Q: The target is dTDP-4-dehydrorhamnose reductase from *Leptospira*, in the form used here. All structures and binding outcomes discussed here are computed with a model, not measured in a laboratory.
Target sequence: MKDESVLITGASGLLGHYLCSFFKERNFKVTGISYGHSIQILGITEIQCDLNDHANFTKIVESVKPKYILHCAGLTNVDECEKNEVLATRIHVETSGLIAELSRTLSIKMIHISTDHLWDGSIANVTEDTPVSPLNVYGRTKWNAEVAVQKRNPDALIVRTNFFGVGLPWRKSFSDWIVGTLETGNVLNAFQDVYFTPISIPLLAELLLDSIEKNLFGIYHIVGRDRISKFEFAFKLAKVFGLSQELIHPIPYKNANLVAKRPMDMSLSVEKIERALQKKMPSLDQSLFSIRG
Starting binder sequence: MSERIEIPREELDRMTPEDKQALREFVEARGGEVLDVVFNPDPGFKMTQIVELPDGSIVTNTFVFENNTLTIDIVTRN

Predicted structure:
Amino acid sequence: MKDESVLITGASGLLGHYLCSFFKERNFKVTGISYGHSIQILGITEIQCDLNDHANFTKIVESVKPKYILHCAGLTNVDECEKNEVLATRIHVETSGLIAELSRTLSIKMIHISTDHLWDGSIANVTEDTPVSPLNVYGRTKWNAEVAVQKRNPDALIVRTNFFGVGLPWRKSFSDWIVGTLETGNVLNAFQDVYFTPISIPLLAELLLDSIEKNLFGIYHIVGRDRISKFEFAFKLAKVFGLSQELIHPIPYKNANLVAKRPMDMSLSVEKIERALQKKMPSLDQSLFSIRG
Amino acid sequence: MSERIEIPREELDRMTPEDKQALREFVEARGGEVLDVVFNPDPGFKMTQIVELPDGSIVTNTFVFENNTLTIDIVTRN
């Protein structure tokens, strides 16, 4: 893997930015594709490019000639997707389809980052074989992106995940919101009945590299092994970070005032990836420790 | 600090390997990289490249092909 070229889309996002540093530290030649914010990482090449300009992006990929593309770019605000389905479709479906086609044509290994928002939330710990039933535009367009990728490049690796980590000056994470709220002495209301299987960005990055080294393809759920509520996540994070747990108040989802409907249970089974890699997915404690510093 | 290079299509098409290497060296000495697409761009091509140098300065290279001319703007900020 030494000196191999990797191109990372969404380089100004939480995962993409971390992956740029992660791969650079491992002696990859890293090209980060961003839009708007400079990523400011020493030793990589950042290219600002509108991924919706398909002709322009195609020429850039053909010139860079990467061995791997990690496609992390997306419109990740669920409520914004609900308000603008055309844009969400263009960003998720059309762009991913282009990258899949280019990757196949140019013999590039594509890694596509997908979501845990693909089901209606009626079943816990869904497997890769569980039929999808998205509740909102975000989930539907991310599913349609997976379909476009599978159709055009069956050798692509599709990773369904839910990650957290230390945010960026221009992009706050869910965990940053929790830490910031508690540090300023404010009450944090957290859903007691919304469940997920979160994994930290540093540990997800290690597992992505492991999956690339094993040449995995097709669909894998790569998340933490613990199914927890949003309240339990905030409560445990506060404990690990030495923050006030008393300011965290459990609330039921029915009291939420959100634009897009959220699934009550987004938990994913990790059985497939654990068999493929012959290792356990991280516990919540392992993930929290990995970002505490 | 800013510098601008303008190369009409006909000059770009006539560049020898030595000419291309000279352009690469000029841009690379300032912290950038010249991708192959720069030597055969389509109308409307645009690429902005950002590089942080070891001294903390930021170099922004903007490559634009319009009006049958390649323009390279090199801007350095401390």
């Amino acid at each position: 893997m030494k000196d191999e070229s990797v191109l990372i889309t969404g380089a100004s996002g939480l995962l993409g930015h971390y992956l740029c540093s992660f791969f650079k530290e491992r002696n990859f030649k890293v090209t980060g594709i961003s839009y708007g914010h400079s990523i400011q990482i020493l030793g990589i090449t950042e290219i600002q490019c509108d991924l919706n300009d398909h002709a322009n992006f195609t020429k850039i990929v053909e010139s860079v000639k990467p061995k791997y593309i990690l496609h992390c770019a997306g419109l990740t605000n669920v409520d914004e997707c609900e308000k603008n389905e055309v844009l969400a479709t263009r960003i998720h479906v059309e762009t991913s389809g282009l990258i899949a086609e280019l990757s196949r044509t140019l013999s590039i290994k594509m890694i596509h980052i997908s979501t845990d928002h693909l089901w209606d939330g009626s079943i816990a710990n869904v497997t890769e074989d569980t039929p999808v039933s998205p509740l909102n535009v975000y989930g539907r367009t991310k599913w349609n992106a997976e379909v476009a990728v599978q159709k055009r490049n069956p050798d692509a690796l599709i990773v369904r995940t839910n990650f957290f980590g230390v945010g960026l000056p221009w992009r706050k994470s869910f965990s940053d919101w929790i830490v910031g709220t508690l540090e300023t002495g404010n009450v944090l209301n957290a859903f007691q009945d919304v469940y997920f299987t979160p994994i930290s960005i540093p540990l997800l990055a290690e597992l992505l590299l492991d999956s690339i080294e094993k040449n995995l393809f097709g669909i894998y759920h790569i998340v933490g092994r613990d199914r927890i509520s949003k309240f339990e996540f905030a409560f445990k994070l506060a404990k690990v970070f030495g923050l006030s747990q008393e300011l965290i108040h459990p609330i039921p989802y029915k009291n939420a005032n959100l634009v897009a409907k959220r699934p009550m249970d987004m938990s994913l089974s990790v059985e497939k990836i654990e068999r493929a890699l012959q290792k356990k997915m991280p516990s919540l404690d392992q993930s929290l420790f990995s970002i505490r510093g | 600090m800013s510098e601008r290079i303008e190369i009409p299509r006909e000059e770009l098409d006539r560049m020898t390997p030595e000419d291309k290497q000279a352009l690469r060296e000029f841009v690379e000495a300032r912290g950038g990289e010249v991708l192959d697409v720069v030597f055969n761009p389509d109308p409307g091509f645009k690429m902005t490249q950002i590089v942080e140098l070891p001294d903390g300065s930021i170099v922004t290279n903007t490559f634009v092909f319009e009006n049958n001319t390649l323009t390279i703007d090199i801007v350095t900020r401390n």
The first step makes two replacements in the binder: leucine 35 to phenylalanine, in a loop, and valine 59 to threonine, in strand 3. How does the pair fare?

A: It is predicted to bind worse than the starting design, which remains the current lead. In that design, the binder's Leu35 rests against the target's Ser63 and Val64, while Val59 has no lasting contact with the target. The model can't place the double variant reliably, so its new contacts can't be read. The result belongs to the pair, and neither replacement can be singled out.

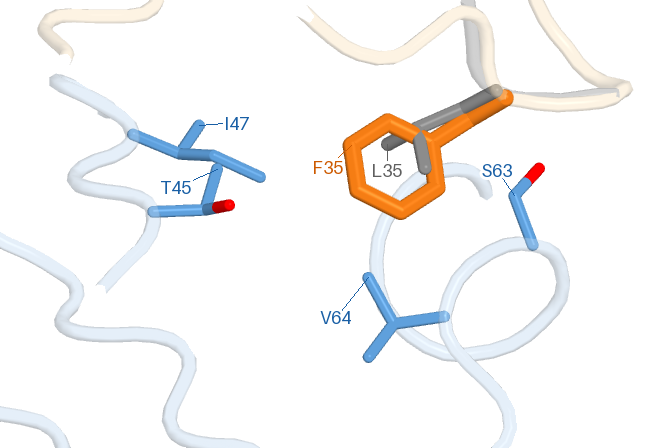
Leucine 35 to phenylalanine, with the old side chain in gray, the new one in orange and the target's Thr45, Ile47, Ser63 and Val64 in blue. Dashes in these pictures mark polar contacts in a single prediction; the text goes by what most predictions agree on, which may be fewer bonds.

Q: The next step is a single replacement, aspartate 19 to glutamate, in helix 2 of the binder. What changes?

A: Essentially nothing: predicted affinity is about the same, and the starting design stays the current lead. Neither Asp19 nor Glu19 keeps a steady contact with the target. Both side chains are negatively charged and differ only by a slightly longer reach, so a neutral result is plausible for a site away from the interface.

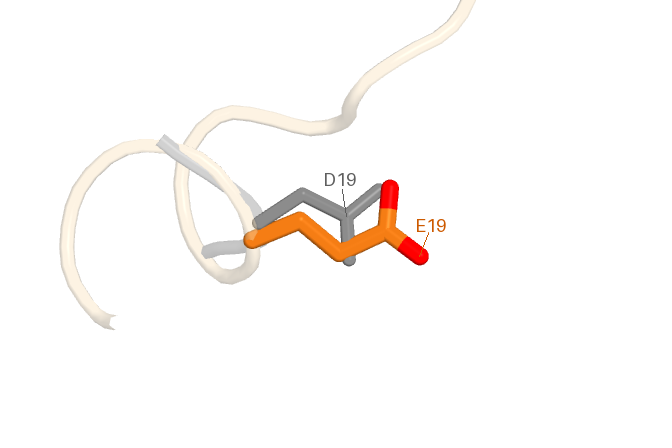
Aspartate 19 to glutamate, a position with no target residue close enough to be drawn.

Q: Now glutamate 33 to lysine, in a binder loop. This reverses a charge. What is the outcome?

A: The variant is predicted to bind far better, and it becomes the current lead, so Lys33 is carried forward. Before the replacement, Glu33 forms a salt bridge with the target's Lys29; afterwards, Lys33 has no steady partner. That loss alone would suggest a weaker complex, so the local contacts don't explain the gain.

The binder also shifts on the target. The backbone of its Asp36 now hydrogen-bonds to Ser63, and the backbone of its Lys46 pairs with that of Gln48 instead of bonding to Asn56. These new contacts may contribute, but the model doesn't show why the charge change brings them about.

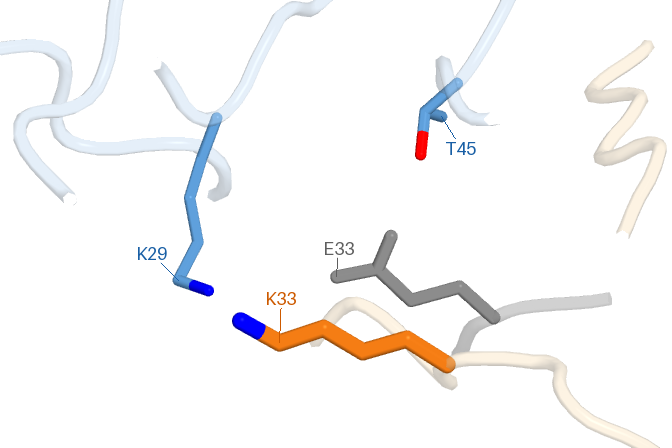
Glutamate 33 to lysine, with the target's Lys29 and Thr45.

Q: With Lys33 in place, methionine 47 is replaced by tyrosine. The residue is in strand 2 of the binder. How does that do?

A: Predicted affinity is far lower, so Met47 stays. In the current lead, Met47 lies against the target's Thr45 and Ile47. Tyr47 still touches Ile47 but loses Thr45, and the whole binder adopts a different pose. One likely reason is that the bulkier, rigid aromatic ring can't occupy the space that methionine's slim, flexible chain fills.

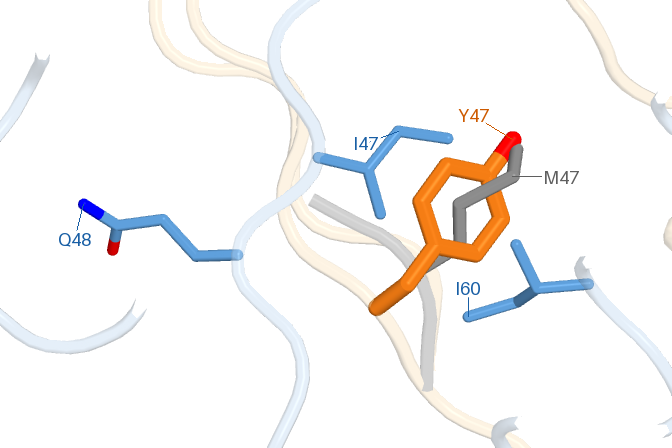
Methionine 47 to tyrosine, with the target's Ile47, Gln48 and Ile60.

Q: The next step again includes leucine 35 to phenylalanine, this time with aspartate 42 to histidine. Both residues are in binder loops. What does the model predict?

A: This pair is predicted to bind far worse, and neither replacement is kept. In the current lead, Leu35 makes only light contact with Thr45, Ile47, Ser63 and Val64, whereas Phe35 presses more firmly on the last three. At position 42, aspartate's salt bridge with the target's Lys59 gives way to simple contact between His42 and that lysine.

The pose shifts too, and Lys46 loses its backbone pairing with Gln48. Fuller contact at position 35 therefore doesn't guarantee a better prediction, and this step can't say which replacement does the harm.

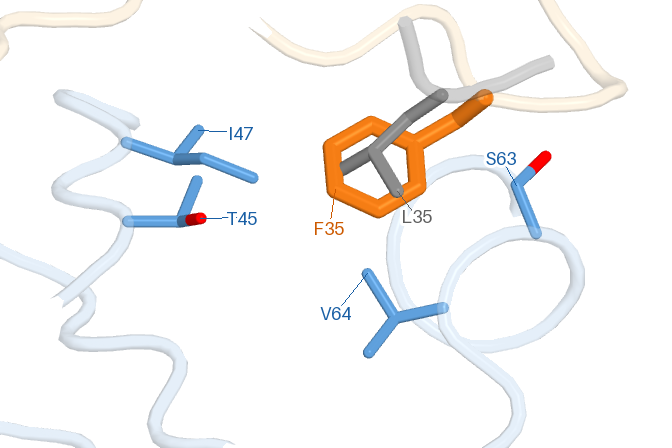
Leucine 35 to phenylalanine, with the target's Thr45, Ile47, Ser63 and Val64.

Q: What about proline 41 to glutamate, in a loop, together with isoleucine 50 to threonine, in strand 2?

A: The double variant is predicted to bind far worse, leaving the current lead unchanged. Pro41 has no steady contact with the target, but Ile50 rests on the target's Gln40 and Leu42 and pairs through its backbone with Gly43. Threonine is smaller and more polar than isoleucine, so it may cover Leu42 less well. That remains tentative, because the model finds no reliable pose for the variant and the two replacements aren't separated.

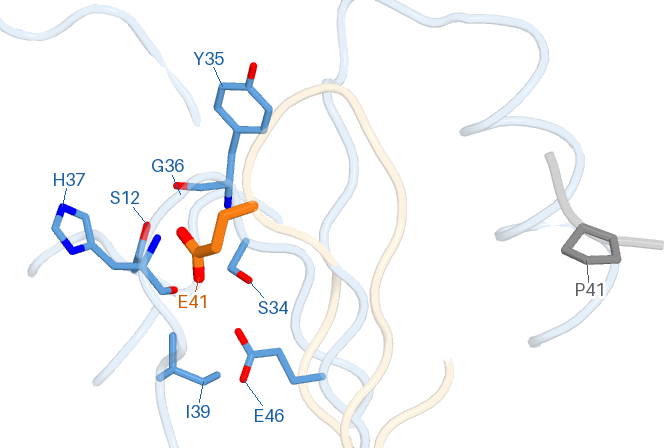
Proline 41 to glutamate, with nearby target residues including Ser34, Tyr35, His37 and Glu46.

Q: Next is glutamate 52 to proline, on its own, in strand 2. Does the binder tolerate it?

A: Not according to the model: predicted affinity falls by a large margin, and Glu52 is retained. Glu52 touches the target's Leu42, while Pro52 meets Gln40 and Ile41 instead. Elsewhere, Lys46 loses its backbone pairing with Gln48, and Met47 loses Thr45. Proline has no backbone N–H to offer and is poorly suited to a strand, which may be why the disturbance spreads beyond the replaced residue.

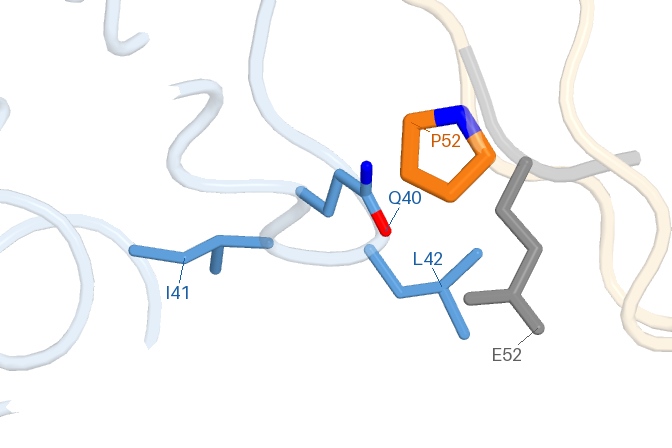
Glutamate 52 to proline, with the target's Gln40, Ile41 and Leu42.

Q: Two strand 2 residues now become leucine: phenylalanine 45 and isoleucine 50. What happens?

A: The pair is predicted to bind worse, so both original residues stay. Position 45 grazes the target's Ile47 before and after. Leu50 keeps the backbone pairing with Gly43 and the contact with Leu42, but exchanges Gln40 for Ile41. These are small differences between greasy side chains, and they don't clearly account for the drop.

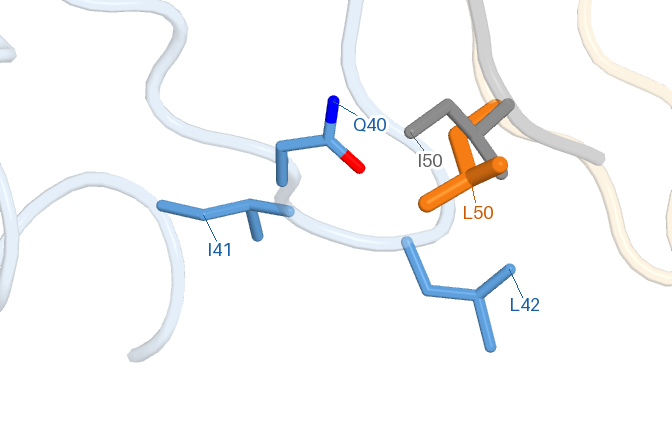
Isoleucine 50 to leucine, with the target's Gln40, Ile41 and Leu42.

Q: Leucine 35 to phenylalanine returns, now paired with aspartate 42 to serine. What is the result?

A: This combination is predicted to bind better, and it becomes the current lead. Phe35 and Ser42 join Lys33. Where Leu35 only brushed the target, Phe35 packs against Thr45, Ser63 and Val64. Ser42 gives up aspartate's salt bridge with Lys59, but hydrogen-bonds to both Asn56 and Lys59 and sits against Asn56.

With Phe35 present in both cases, serine at position 42 is predicted to do much better than histidine. Serine's small, polar side chain may suit this spot better than a bulky ring. How much Phe35 contributes by itself remains unknown.

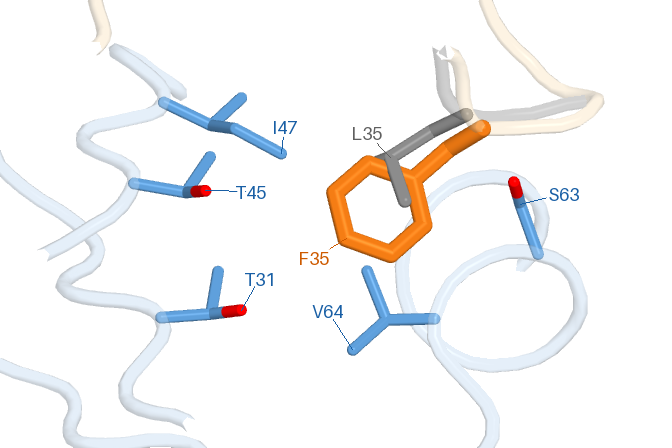
Leucine 35 to phenylalanine, with the target's Thr31, Thr45, Ile47, Ser63 and Val64.

Q: From this new lead, aspartate 36 is replaced by histidine, in the loop beside Phe35. How does it compare?

A: It is predicted to bind worse, so Asp36 stays. The backbone hydrogen bond from position 36 to the target's Ser63 survives, which means its loss can't be the cause. What does change is the side chain's negative charge. Lys59 and Lys65 are in this part of the target, so an acidic residue may be favored here even without a steady salt bridge.

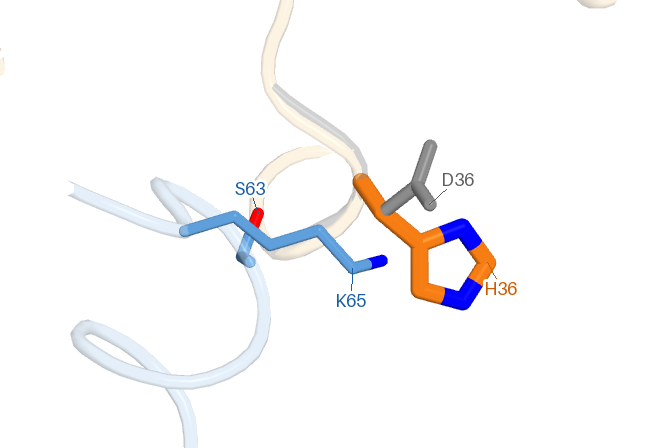
Aspartate 36 to histidine, with the target's Ser63 and Lys65.

Q: Aspartate 36 is now replaced by proline, and glutamate 52 by proline as well. What does the model make of the two?

A: The double variant is predicted to bind far worse, and the current lead stands. Pro36 touches Ser63 but no longer makes the backbone hydrogen bond, as expected for a residue without a backbone N–H. Pro52 has more contact than Glu52 did, reaching Gln40, Ile41 and Leu42, yet the binder ends up in a different pose. Proline 52 also did badly alone in the earlier lead, but the share due to each replacement here is unresolved.

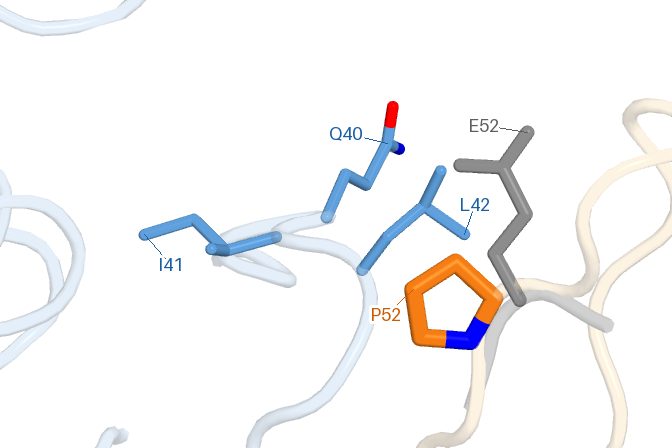
Glutamate 52 to proline, with the target's Gln40, Ile41 and Leu42.

Q: Next come serine 42 to glutamine, in the loop, and valine 51 to tryptophan, in strand 2. Do the larger side chains help?

A: No, predicted affinity is far lower, and neither is adopted. Gln42 still lies against Asn56 but loses serine's hydrogen bonds to Asn56 and Lys59. Val51 barely meets Leu42, whereas Trp51 packs on Gly43. Glutamine is polar like serine but longer, so size may be the problem at position 42, although the large tryptophan could equally be responsible.

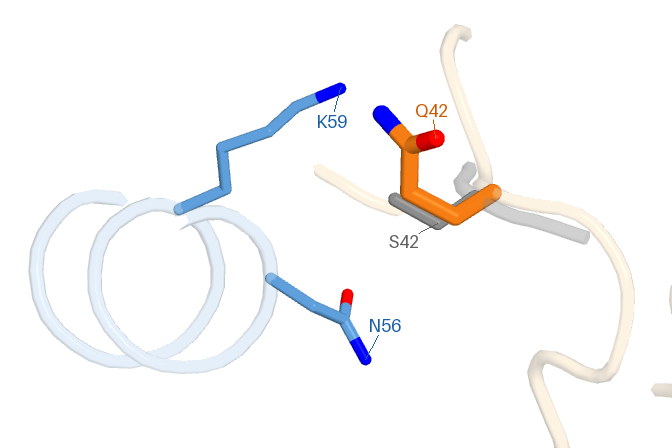
Serine 42 to glutamine, with the target's Asn56 and Lys59.

Q: The next pair is aspartate 36 to asparagine, in the loop, and glutamine 49 to lysine, in strand 2. What follows?

A: The pair is predicted to bind far worse, so Asp36 and Gln49 remain. In the current lead, the backbone of Asp36 bonds to Ser63, while Gln49 hydrogen-bonds to the target's Thr45 and packs against it. The variant has no dependable pose to compare. Asparagine is close to aspartate in size but lacks its charge, which fits the idea that acidity matters at position 36. The lysine could also be to blame.

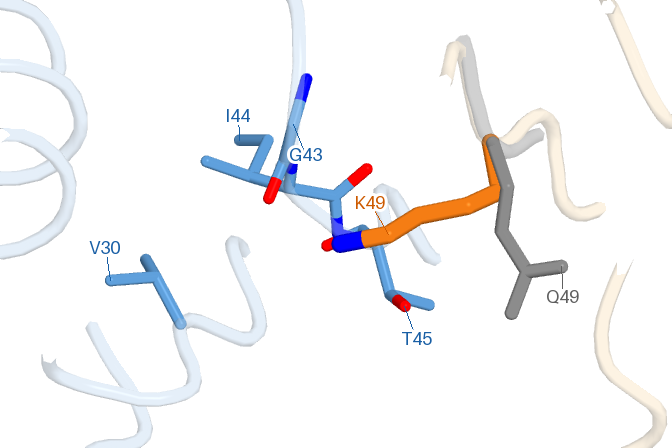
Glutamine 49 to lysine, with the target's Val30, Gly43, Ile44 and Thr45.

Q: Valine 37 to isoleucine is a gentler replacement, in the same loop. Does it change the prediction?

A: Hardly: predicted affinity is about the same, and valine is kept. Val37 packs on Ser63 and makes a backbone hydrogen bond to it. Ile37 retains both contacts and also reaches Lys59 and Ile60, while Ser42 loses its packing on Asn56. The larger greasy side chain gains some contact here, and the loss at Ser42 may offset it.

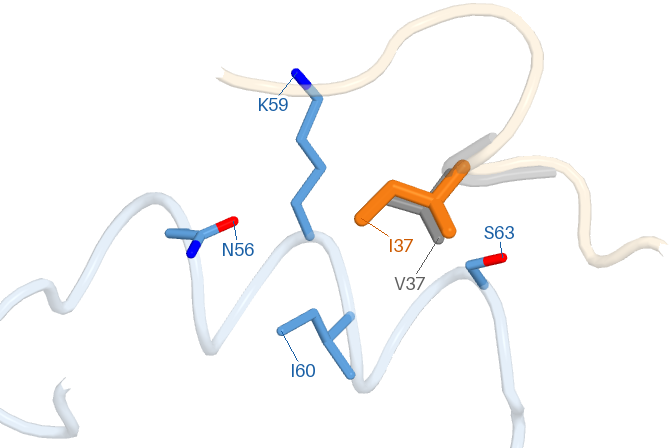
Valine 37 to isoleucine, with the target's Asn56, Lys59, Ile60 and Ser63.

Q: Two neighbors in strand 2 change next: methionine 47 to histidine and threonine 48 to arginine. How do they fare?

A: Together they are predicted to bind far worse, and both are dropped. Met47 packs on Thr45 and Ile47, and Thr48 pairs through its backbone with the target's Glu46. No trustworthy pose emerges for the variant. Histidine is more polar than methionine and may suit Ile47 less well, but arginine's effect can't be separated from it.

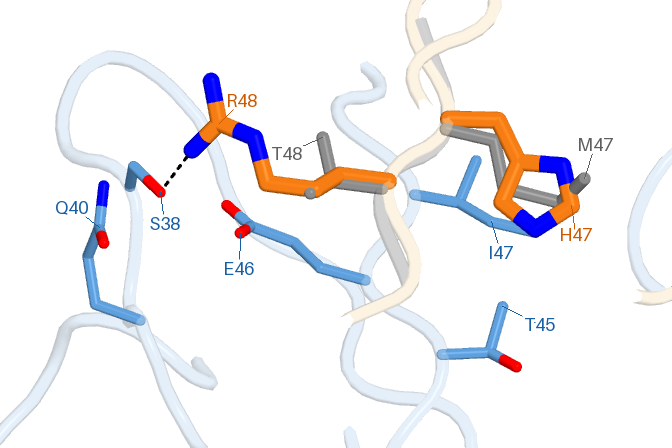
Methionine 47 to histidine and threonine 48 to arginine, with the target's Ser38, Gln40, Thr45, Glu46 and Ile47.

Q: Consider phenylalanine 45 to tyrosine with glutamate 52 to lysine, both in strand 2. What is the prediction?

A: The pair is predicted to bind far worse, and the current lead is unchanged. Phe45's faint contact with Ile47 disappears in Tyr45. Lys52 packs on Gln40, where Glu52 only skimmed Leu42, and the binder takes up a different pose. Reversing the charge at position 52 may be part of the reason, but the contacts don't settle it.

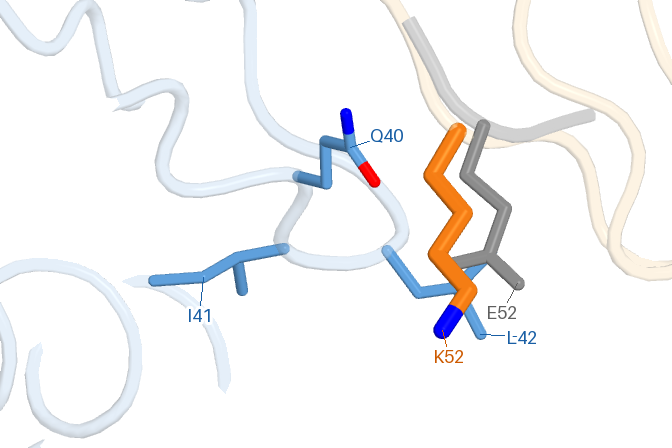
Glutamate 52 to lysine, with the target's Gln40, Ile41 and Leu42.

Q: Which design finishes as the overall best?

A: It is the lead carrying Lys33, Phe35 and Ser42, which is predicted to bind far better than the starting design.
Final binder sequence: MSERIEIPREELDRMTPEDKQALREFVEARGGKVFDVVFNPSPGFKMTQIVELPDGSIVTNTFVFENNTLTIDIVTRN

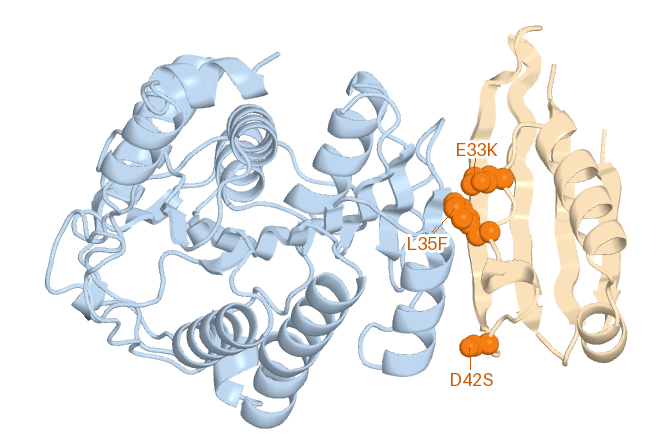
The whole final complex, with the target in pale blue, the binder in pale orange and the side chains that differ from the start shown as orange spheres.

Q: What, then, does this target want from a binder?

A: The predictions favor two linked contact regions. In the first, the binder's loop from Phe35 to Ser42 meets the target's Asn56, Lys59, Ser63 and Val64. Position 35 can hold a broad aromatic side chain, but phenylalanine is favored only alongside Ser42, and its separate effect is untested. Position 36 favors aspartate: histidine alone is worse, and proline and asparagine fail in pairs. Position 37 accepts valine or isoleucine. Position 42 favors small, polar serine over histidine, with glutamine also doing poorly in a pair.

In the second region, binder strand 2 runs along the target's Gly43 to Gln48, with Lys46, Thr48 and Ile50 pairing through their backbones. Position 47 favors flexible, greasy methionine; tyrosine alone is much worse. Gln49 bonds to Thr45 and is best left alone, although lysine there was tried only in a pair. Ile50 also looks worth keeping, with the same doubt about leucine and threonine. Proline at position 52 is best avoided, and lysine there is doubtful.

Lys33 is strongly favored over glutamate, even though its contacts don't show why. The wider lesson is that added contact isn't enough: several variants touch more of the target at the replaced position, yet are predicted to bind worse, often when the rest of the binder moves.